# Shaping a nanobody against a STAS domain

How can a binder satisfy an exposed strand edge, a hydrophobic patch and nearby acidic side chains all at once? Backbone groups need hydrogen-bond partners, nonpolar surfaces need close cover, and carboxylates are costly to bury unpaired. This site on a STAS domain-containing protein from Pseudomonadota combines all three.

Target sequence: MKVSVDQITVRNGDQVIAEVAKAFALGDHVIDFSSVKHVDSTALAVILAAKRVLKSDKTLELQHPPAQLDSLIAAYGVQSLFS

Starting nanobody: EVQLLESGGGEVQPGGSLRLSCAASGFTFSDFIMSWYRQAPGKQREWVSTILRSGTTNYAESVKGRFTISRDNAKNTLYLQMSSLRAEDTAVYYCAAYSRGPDPNIIRIDELGFYWGQGTLVTVKP

Predicted complex (target, then binder):
């Protein structure tokens, strides 16, 4: 699914989580961040929510992740995403 | 085979300085995002600092202004310059590396390699 907002923050995080969870419940495994210019730690909550719904035979794929996401994954997401 | 080997740990007085090194081999060093983590006795491993492929750096709030991460891509070496050390900085310090894989526009979460070194002990005497 393609994220339609240009920012993922605490202000819209619940909406983005709900949209991603719905798409992944229907069999999606891709989050396309190509429209997203800014993220905070809320982006990790979105990714984790997607991972929880993800079908067991799929791998979570992030397309065009913003550079800020690498820092967030290193800082806060390593144990949850790689365990 | 990916190898990360930390060195430079030791005992130091409060207010002192240490420089940690992490020698890397078995991968194209310049393609990897490099980080330092630490684990104090009885605590979970915590993030300290990251340096991106671009050279952009980030720090945990607890070390900001006291620690400096750097990399030397010609020597395949990651550094952590630590200054103004405190007792709470006592921990085993780990070098870590990961890459988005061969396509810079895609992260596949369960296909990423995340590699750890063996750690080097830093003890700040009370």

Numbering is sequential along each chain, with no antibody scheme. Structures and outcomes alike are computed rather than measured, with each shift in binding reflecting how a structure predictor rates that candidate's interface.

In the starting model, the binder's CDR3 pairs with the backbone of target L60, L62 and H64, then covers target V78, L81 and F82. Its framework and other loops face the target helix bearing D70, S71 and A74.

## I33Q/T50N/I107Q

Binder I33 rests against target D70 and binder T50 against target A74, while binder I107 pairs with the backbone of target L62 and touches target L62 and P65. What happens if all three become amides?

Computed binding goes down sharply, and no reliable pose emerges. Burying polar amides against nonpolar surface is a plausible cost, though the three changes cannot be judged separately.

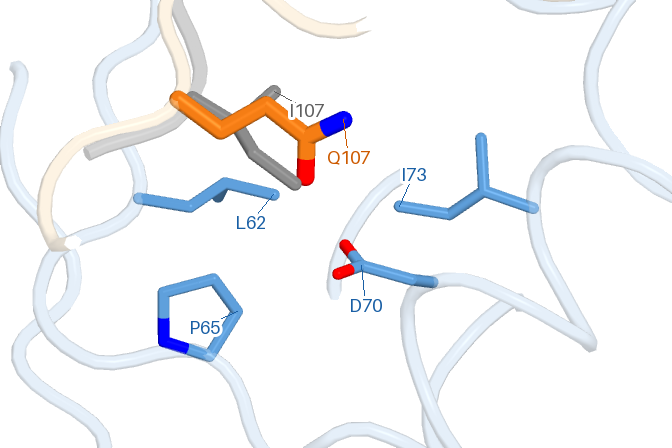
Binder I107Q is shown near target L62, P65, D70 and I73, with the old side chain gray, the new one orange and target residues blue. In every panel, a dashed line is a polar contact in that particular model; the text goes by what most predictions agree on, which may be fewer bonds.

## S35D/R100G/I107E

Binder S35 grazes target A74, binder R100 lies against target P65 and forms a salt bridge with target D70, and binder I107 covers target L62 and P65. How do two acids and a glycine fare here?

The candidate scores far below the starting design and cannot be placed with confidence. It probably suffers from losing a positive charge and adding negative ones near an acidic target surface, one of them at a hydrophobic contact.

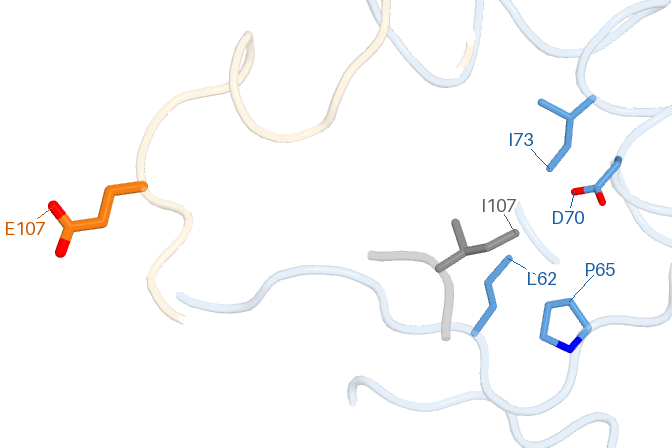
Binder I107E, laid onto the earlier design's pose, appears with target L62, P65, D70 and I73.

## I33A/L52I/N58I

Binder I33 touches target D70, binder L52 skims target A67, D70 and S71, and binder N58 hydrogen-bonds to target S71. What follows from an alanine and two isoleucines?

Predicted affinity holds about level, and the starting design is kept. Binder A33 has no stable contact, and binder I52 and I58 only brush target S71. Meanwhile, binder Y37 gains a hydrogen bond to the backbone of target A75, and binder Y98 reaches target A74. These gains may offset the losses, or the lost contacts may matter little.

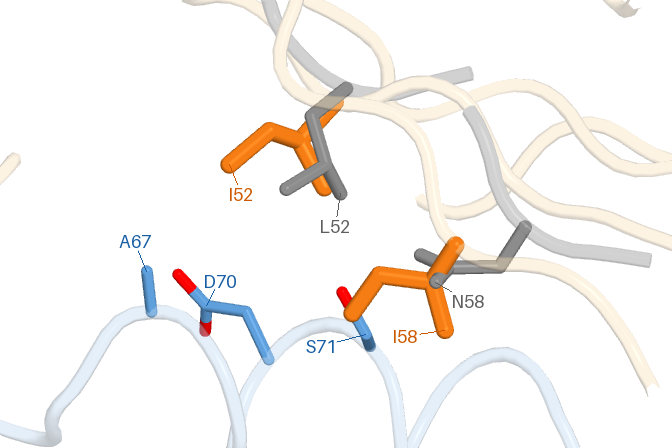
Binder L52I/N58I is shown beside target A67, D70 and S71.

## N105R/I107Y/R108T

Binder N105 and I107 pair with the backbone of target H64 and L62 respectively, and binder R108 forms a salt bridge with target E61. How does this stretch respond to two larger side chains and a smaller one?

The modelled interface deteriorates badly, leaving no trustworthy pose. Tyrosine may crowd the strand pairing, and threonine cannot keep the salt bridge, but neither effect is isolated.

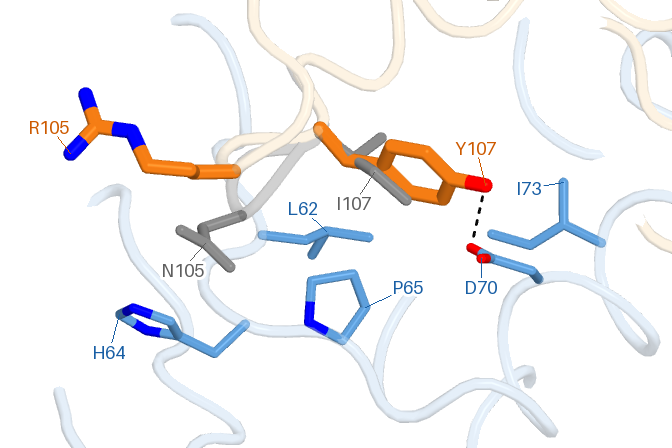
Binder N105R/I107Y appears with target L62, H64, P65, D70 and I73.

## D110G

Binder D110 sits against target T59 and hydrogen-bonds to it. What does removing the side chain do?

The change is predicted to be harmless, though it is not adopted. Glycine makes no lasting target contact, which suggests that the aspartate's hydrogen bond is worth little more than one to water.

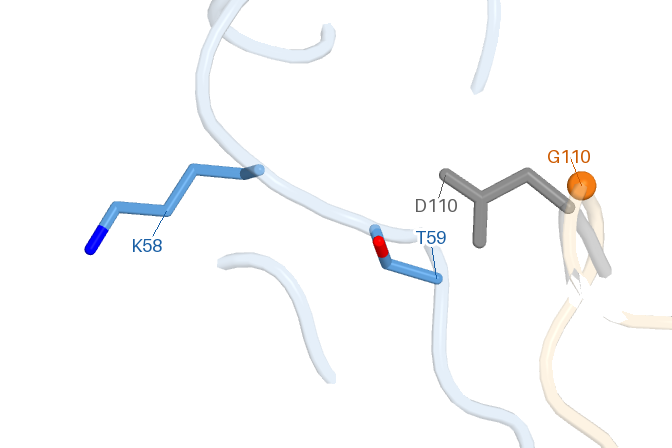
Binder D110G is shown near target K58 and T59.

## I107M

Binder I107 lays a branched side chain over target L62 and P65. How does the longer, more flexible methionine compare?

It scores about level with the starting design, which stays in place. Binder M107 keeps both contacts and the backbone hydrogen bond, and also reaches target I73. The extra packing may be balanced by the cost of ordering a flexible chain.

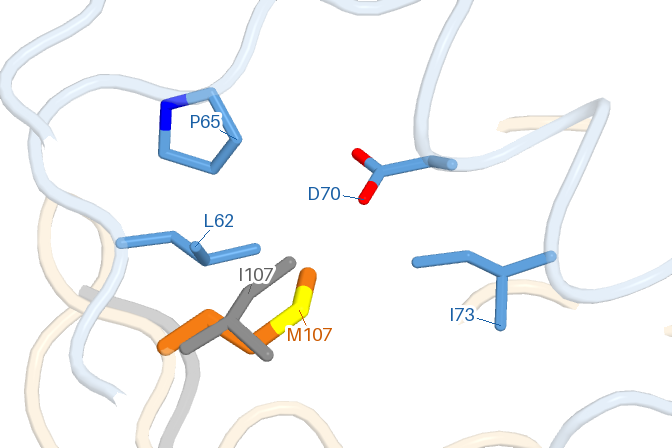
Binder I107M appears among target L62, P65, D70 and I73.

## I106L

Binder I106 leans on target E61. Does moving the side chain's branch point matter?

Computed binding stays about the same, and the change is set aside. Leucine touches the same glutamate, so this contact seems to accept either shape.

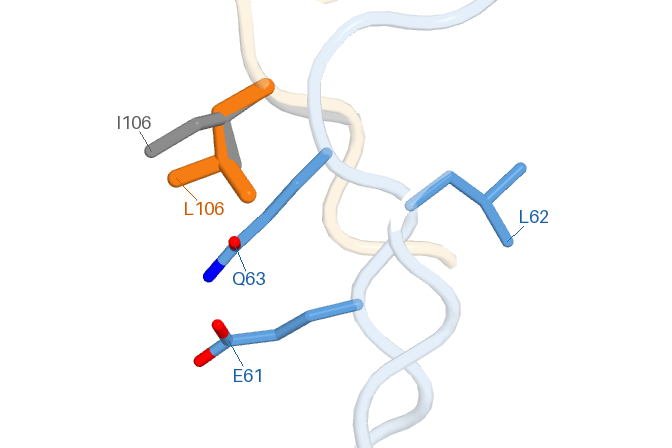
Binder I106L is drawn with target E61, L62 and Q63.

## N105D

Binder N105 rests against target H64 and shares a backbone hydrogen bond with it. What if the amide becomes an acid?

Predicted affinity hardly moves, so asparagine stays. Binder D105 loses the packing but keeps the hydrogen bond, suggesting that the main chain does most of the work here.

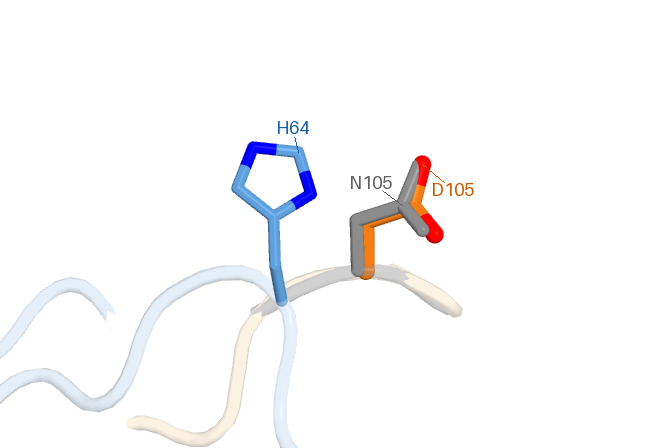
Binder N105D is shown next to target H64.

## L52I/Y98H/I106L

Binder L52 lightly meets target A67, D70 and S71, binder Y98 presses on target I73, and binder I106 touches target E61. What comes of two isomer swaps and a smaller ring?

Computed binding goes down steeply, with no dependable pose. Since L52I and I106L each appear in a neutral candidate, suspicion falls on Y98H, whose more polar ring may cover target I73 poorly. An effect of the combination remains possible.

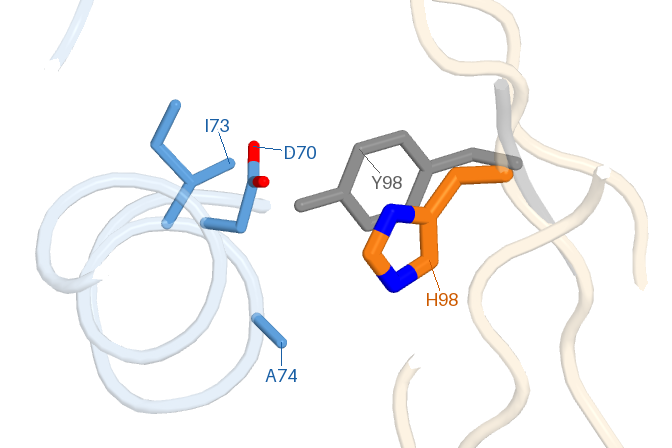
Binder Y98H, laid onto the earlier design's pose, is shown with target D70, I73 and A74.

## R100K

Binder R100 touches target P65 and forms a salt bridge with target D70. How does lysine do in its place?

The modelled interface is about as good as before, and the starting design remains the best design so far. Binder K100 keeps the salt bridge but leaves target P65, while binder Y98 picks up target A74. The two cations appear roughly interchangeable.

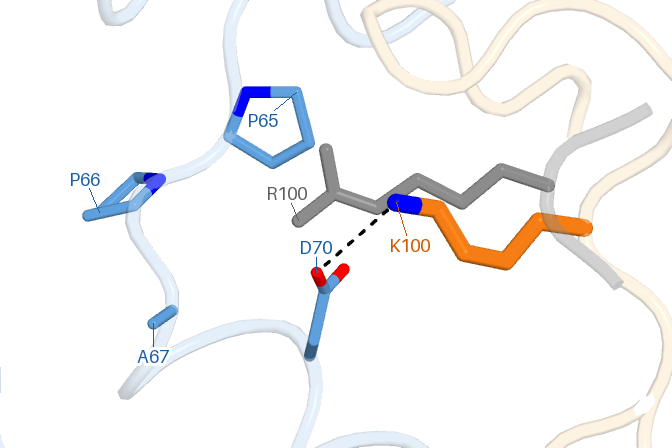
Binder R100K appears with target P65, P66, A67 and D70.

## R100H/I107M/D110G

Binder R100 pairs with target D70, binder I107 covers target L62 and P65, and binder D110 hydrogen-bonds to target T59. What happens when histidine, methionine and glycine arrive together?

Predicted affinity rises greatly, making this the best design so far, and all three changes carry forward. Binder H100 packs against target D70 with a hydrogen bond in place of the salt bridge. Binder M107 keeps its hold on target L62 and trades target P65 for I73. Binder G110 makes no steady contact, but binder E111 now meets target T59.

I107M and D110G are each neutral alone, which points to histidine or to cooperation among the changes. A compact residue at 100 and a flexible one at 110 may let the loop settle better, but R100H is not tested alone.

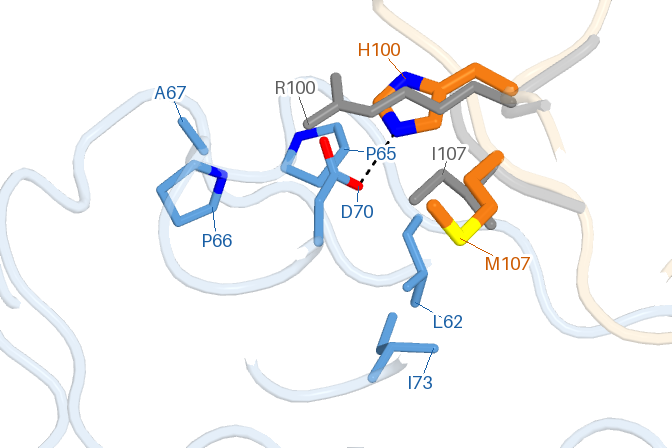
Binder R100H/I107M is shown with target L62, P65, P66, A67, D70 and I73.

## H100R/I106R/M107I

Binder H100 hydrogen-bonds to target D70, binder I106 touches target E61, and binder M107 covers target L62 and I73. What results from restoring two starting residues and placing arginine at 106?

This candidate scores far below the best design so far. Binder R100 regains its salt bridge, and binder R106 forms another with target E61 while touching target Q63. However, binder I107 contacts target P65 instead of I73, and binder I109 loses target L62. The added charge pairs apparently fail to make up for the altered packing.

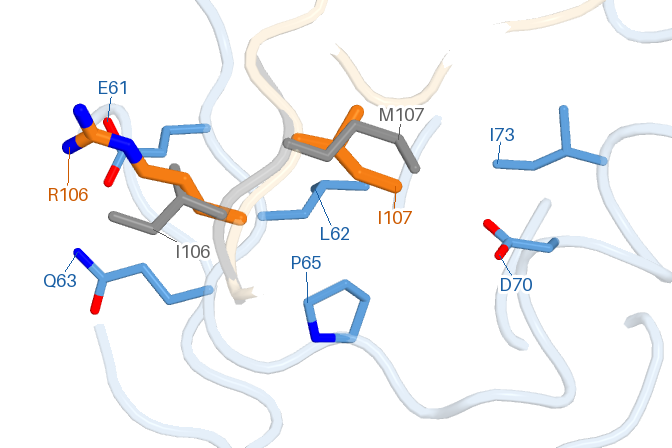
Binder I106R/M107I appears with target E61, L62, Q63, P65, D70 and I73.

## E111D

Binder E111 lies against target T59 and can hydrogen-bond to it. What does the same charge on a shorter side chain do?

The change is predicted to be harmful, and glutamate stays. Binder D111 scarcely reaches target T59, so length seems to matter here beyond charge.

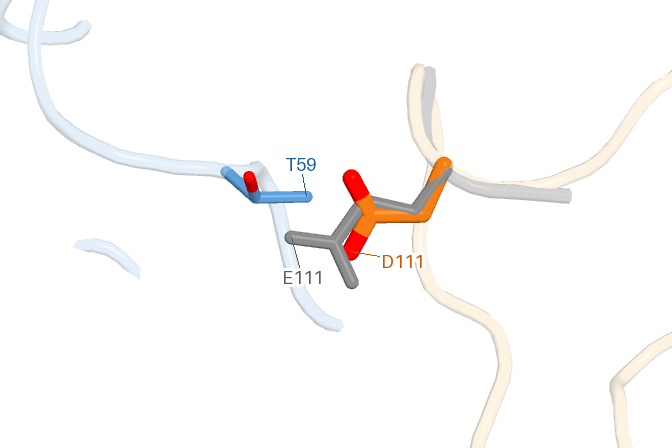
Binder E111D is shown beside target T59.

## G113K

Binder G113 has no consistent contact with the target. What does a lysine there bring?

Computed binding goes up, and G113K joins the best design so far. Binder K113 only grazes target F82, too little to explain the result. Replacing glycine might steady the loop between binder L112 and F114, which both cover that phenylalanine.

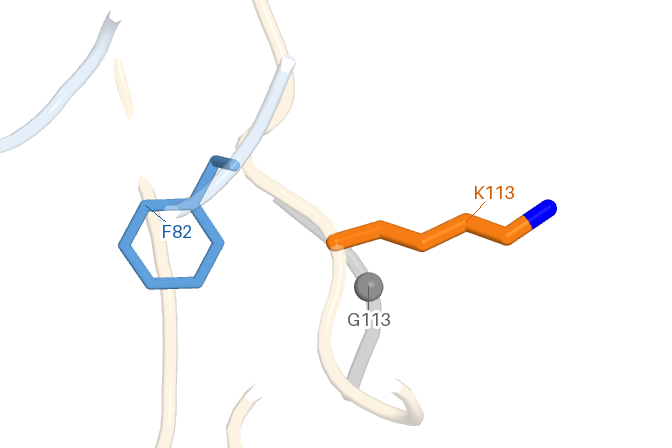
Binder G113K is drawn near target F82.

## N58R/H100R/M107I

Binder N58 and H100 hydrogen-bond to target S71 and D70 respectively, while binder M107 touches target L62 and I73. How do two arginines and an isoleucine fare with K113 present?

Predicted affinity falls a long way, and the candidate is dropped. Binder R58 keeps the bond to target S71, binder R100 pairs with target D70, and binder I107 again exchanges target I73 for P65. Binder L52 leaves target A67, although binder Y98 gains a hydrogen bond to target D70 and binder I109 reaches target K51. The recurring H100R/M107I pair is the likeliest cause.

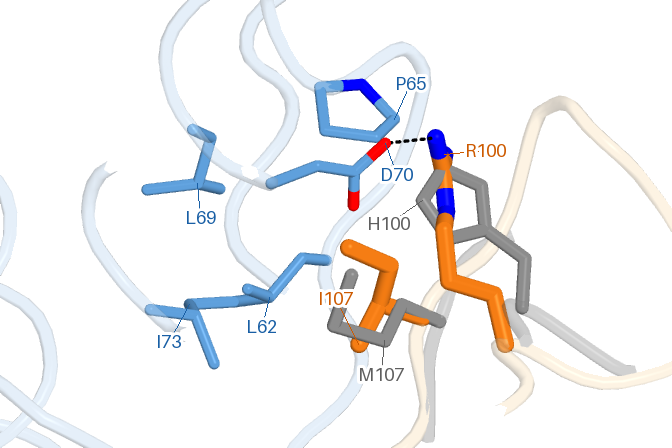
Binder H100R/M107I appears with target L62, P65, L69, D70 and I73.

## H100R/M107I/E111D

Binder H100 meets target D70, binder M107 spans target L62 and I73, and binder E111 rests on target T59. What if the two reversions accompany the shorter acid?

The modelled interface deteriorates greatly, leaving the best design so far unchanged. Binder R100 forms its salt bridge and hydrogen-bonds to the backbone of target P65 and P66. Binder I107 gives up target I73, binder D111 loses target T59, and binder Y98 shifts its hydrogen bond from the backbone of target D70 to the side chain. E111D probably contributes, but all three candidates carrying H100R/M107I score far lower, which implicates that pair without separating its members.

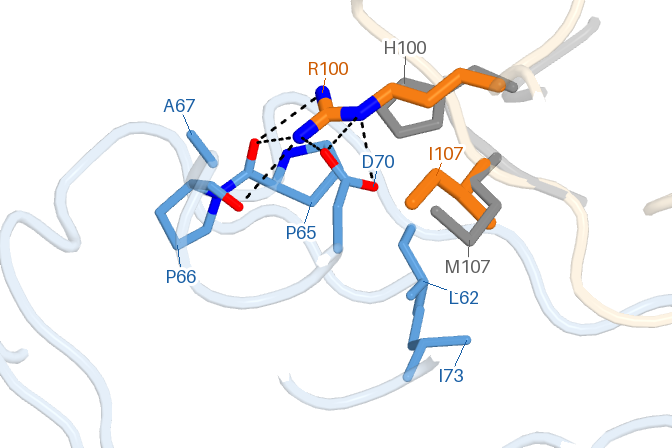
Binder H100R/M107I is shown with target L62, P65, P66, A67, D70 and I73.

## R100H/I107M/D110G/G113K

The best design overall carries these four CDR3 changes, and its computed binding is far above that of the starting nanobody.

Final sequence: EVQLLESGGGEVQPGGSLRLSCAASGFTFSDFIMSWYRQAPGKQREWVSTILRSGTTNYAESVKGRFTISRDNAKNTLYLQMSSLRAEDTAVYYCAAYSHGPDPNIMRIGELKFYWGQGTLVTVKP

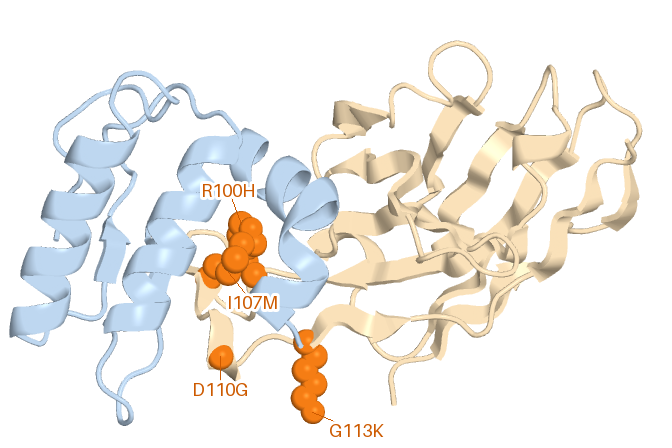
The whole final complex shows the target in pale blue and the binder in pale orange, with side chains that differ from the start as orange spheres.

## What does this target want from a binder?

The predictions favor a CDR3 whose positions 105, 107 and 109 pair with the backbone of target H64, L62 and L60. Nonpolar side chains surround that pairing: binder M107 and Y98 cover target I73, binder I109 covers target L60, L62 and L81, and binder L112 and F114 cover target F82. Framework Y37 and W47 meet target A74, while binder R53 and R108 pair with target D70 and E61 respectively, though these contacts are not tested singly.

Among the binder changes, the predictions favor histidine at 100 together with methionine at 107 and glycine at 110, glutamate over aspartate at 111, and lysine over glycine at 113. Conservative changes at 105 and 106 are tolerated, as is I33A/L52I/N58I.

They disfavor combinations that put a polar, charged or aromatic residue at binder 107, shrink binder Y98 to histidine, or restore R100 and I107 together. Extra salt bridges are no guarantee of higher predicted affinity at this site, where the fit of the loop appears to count for more.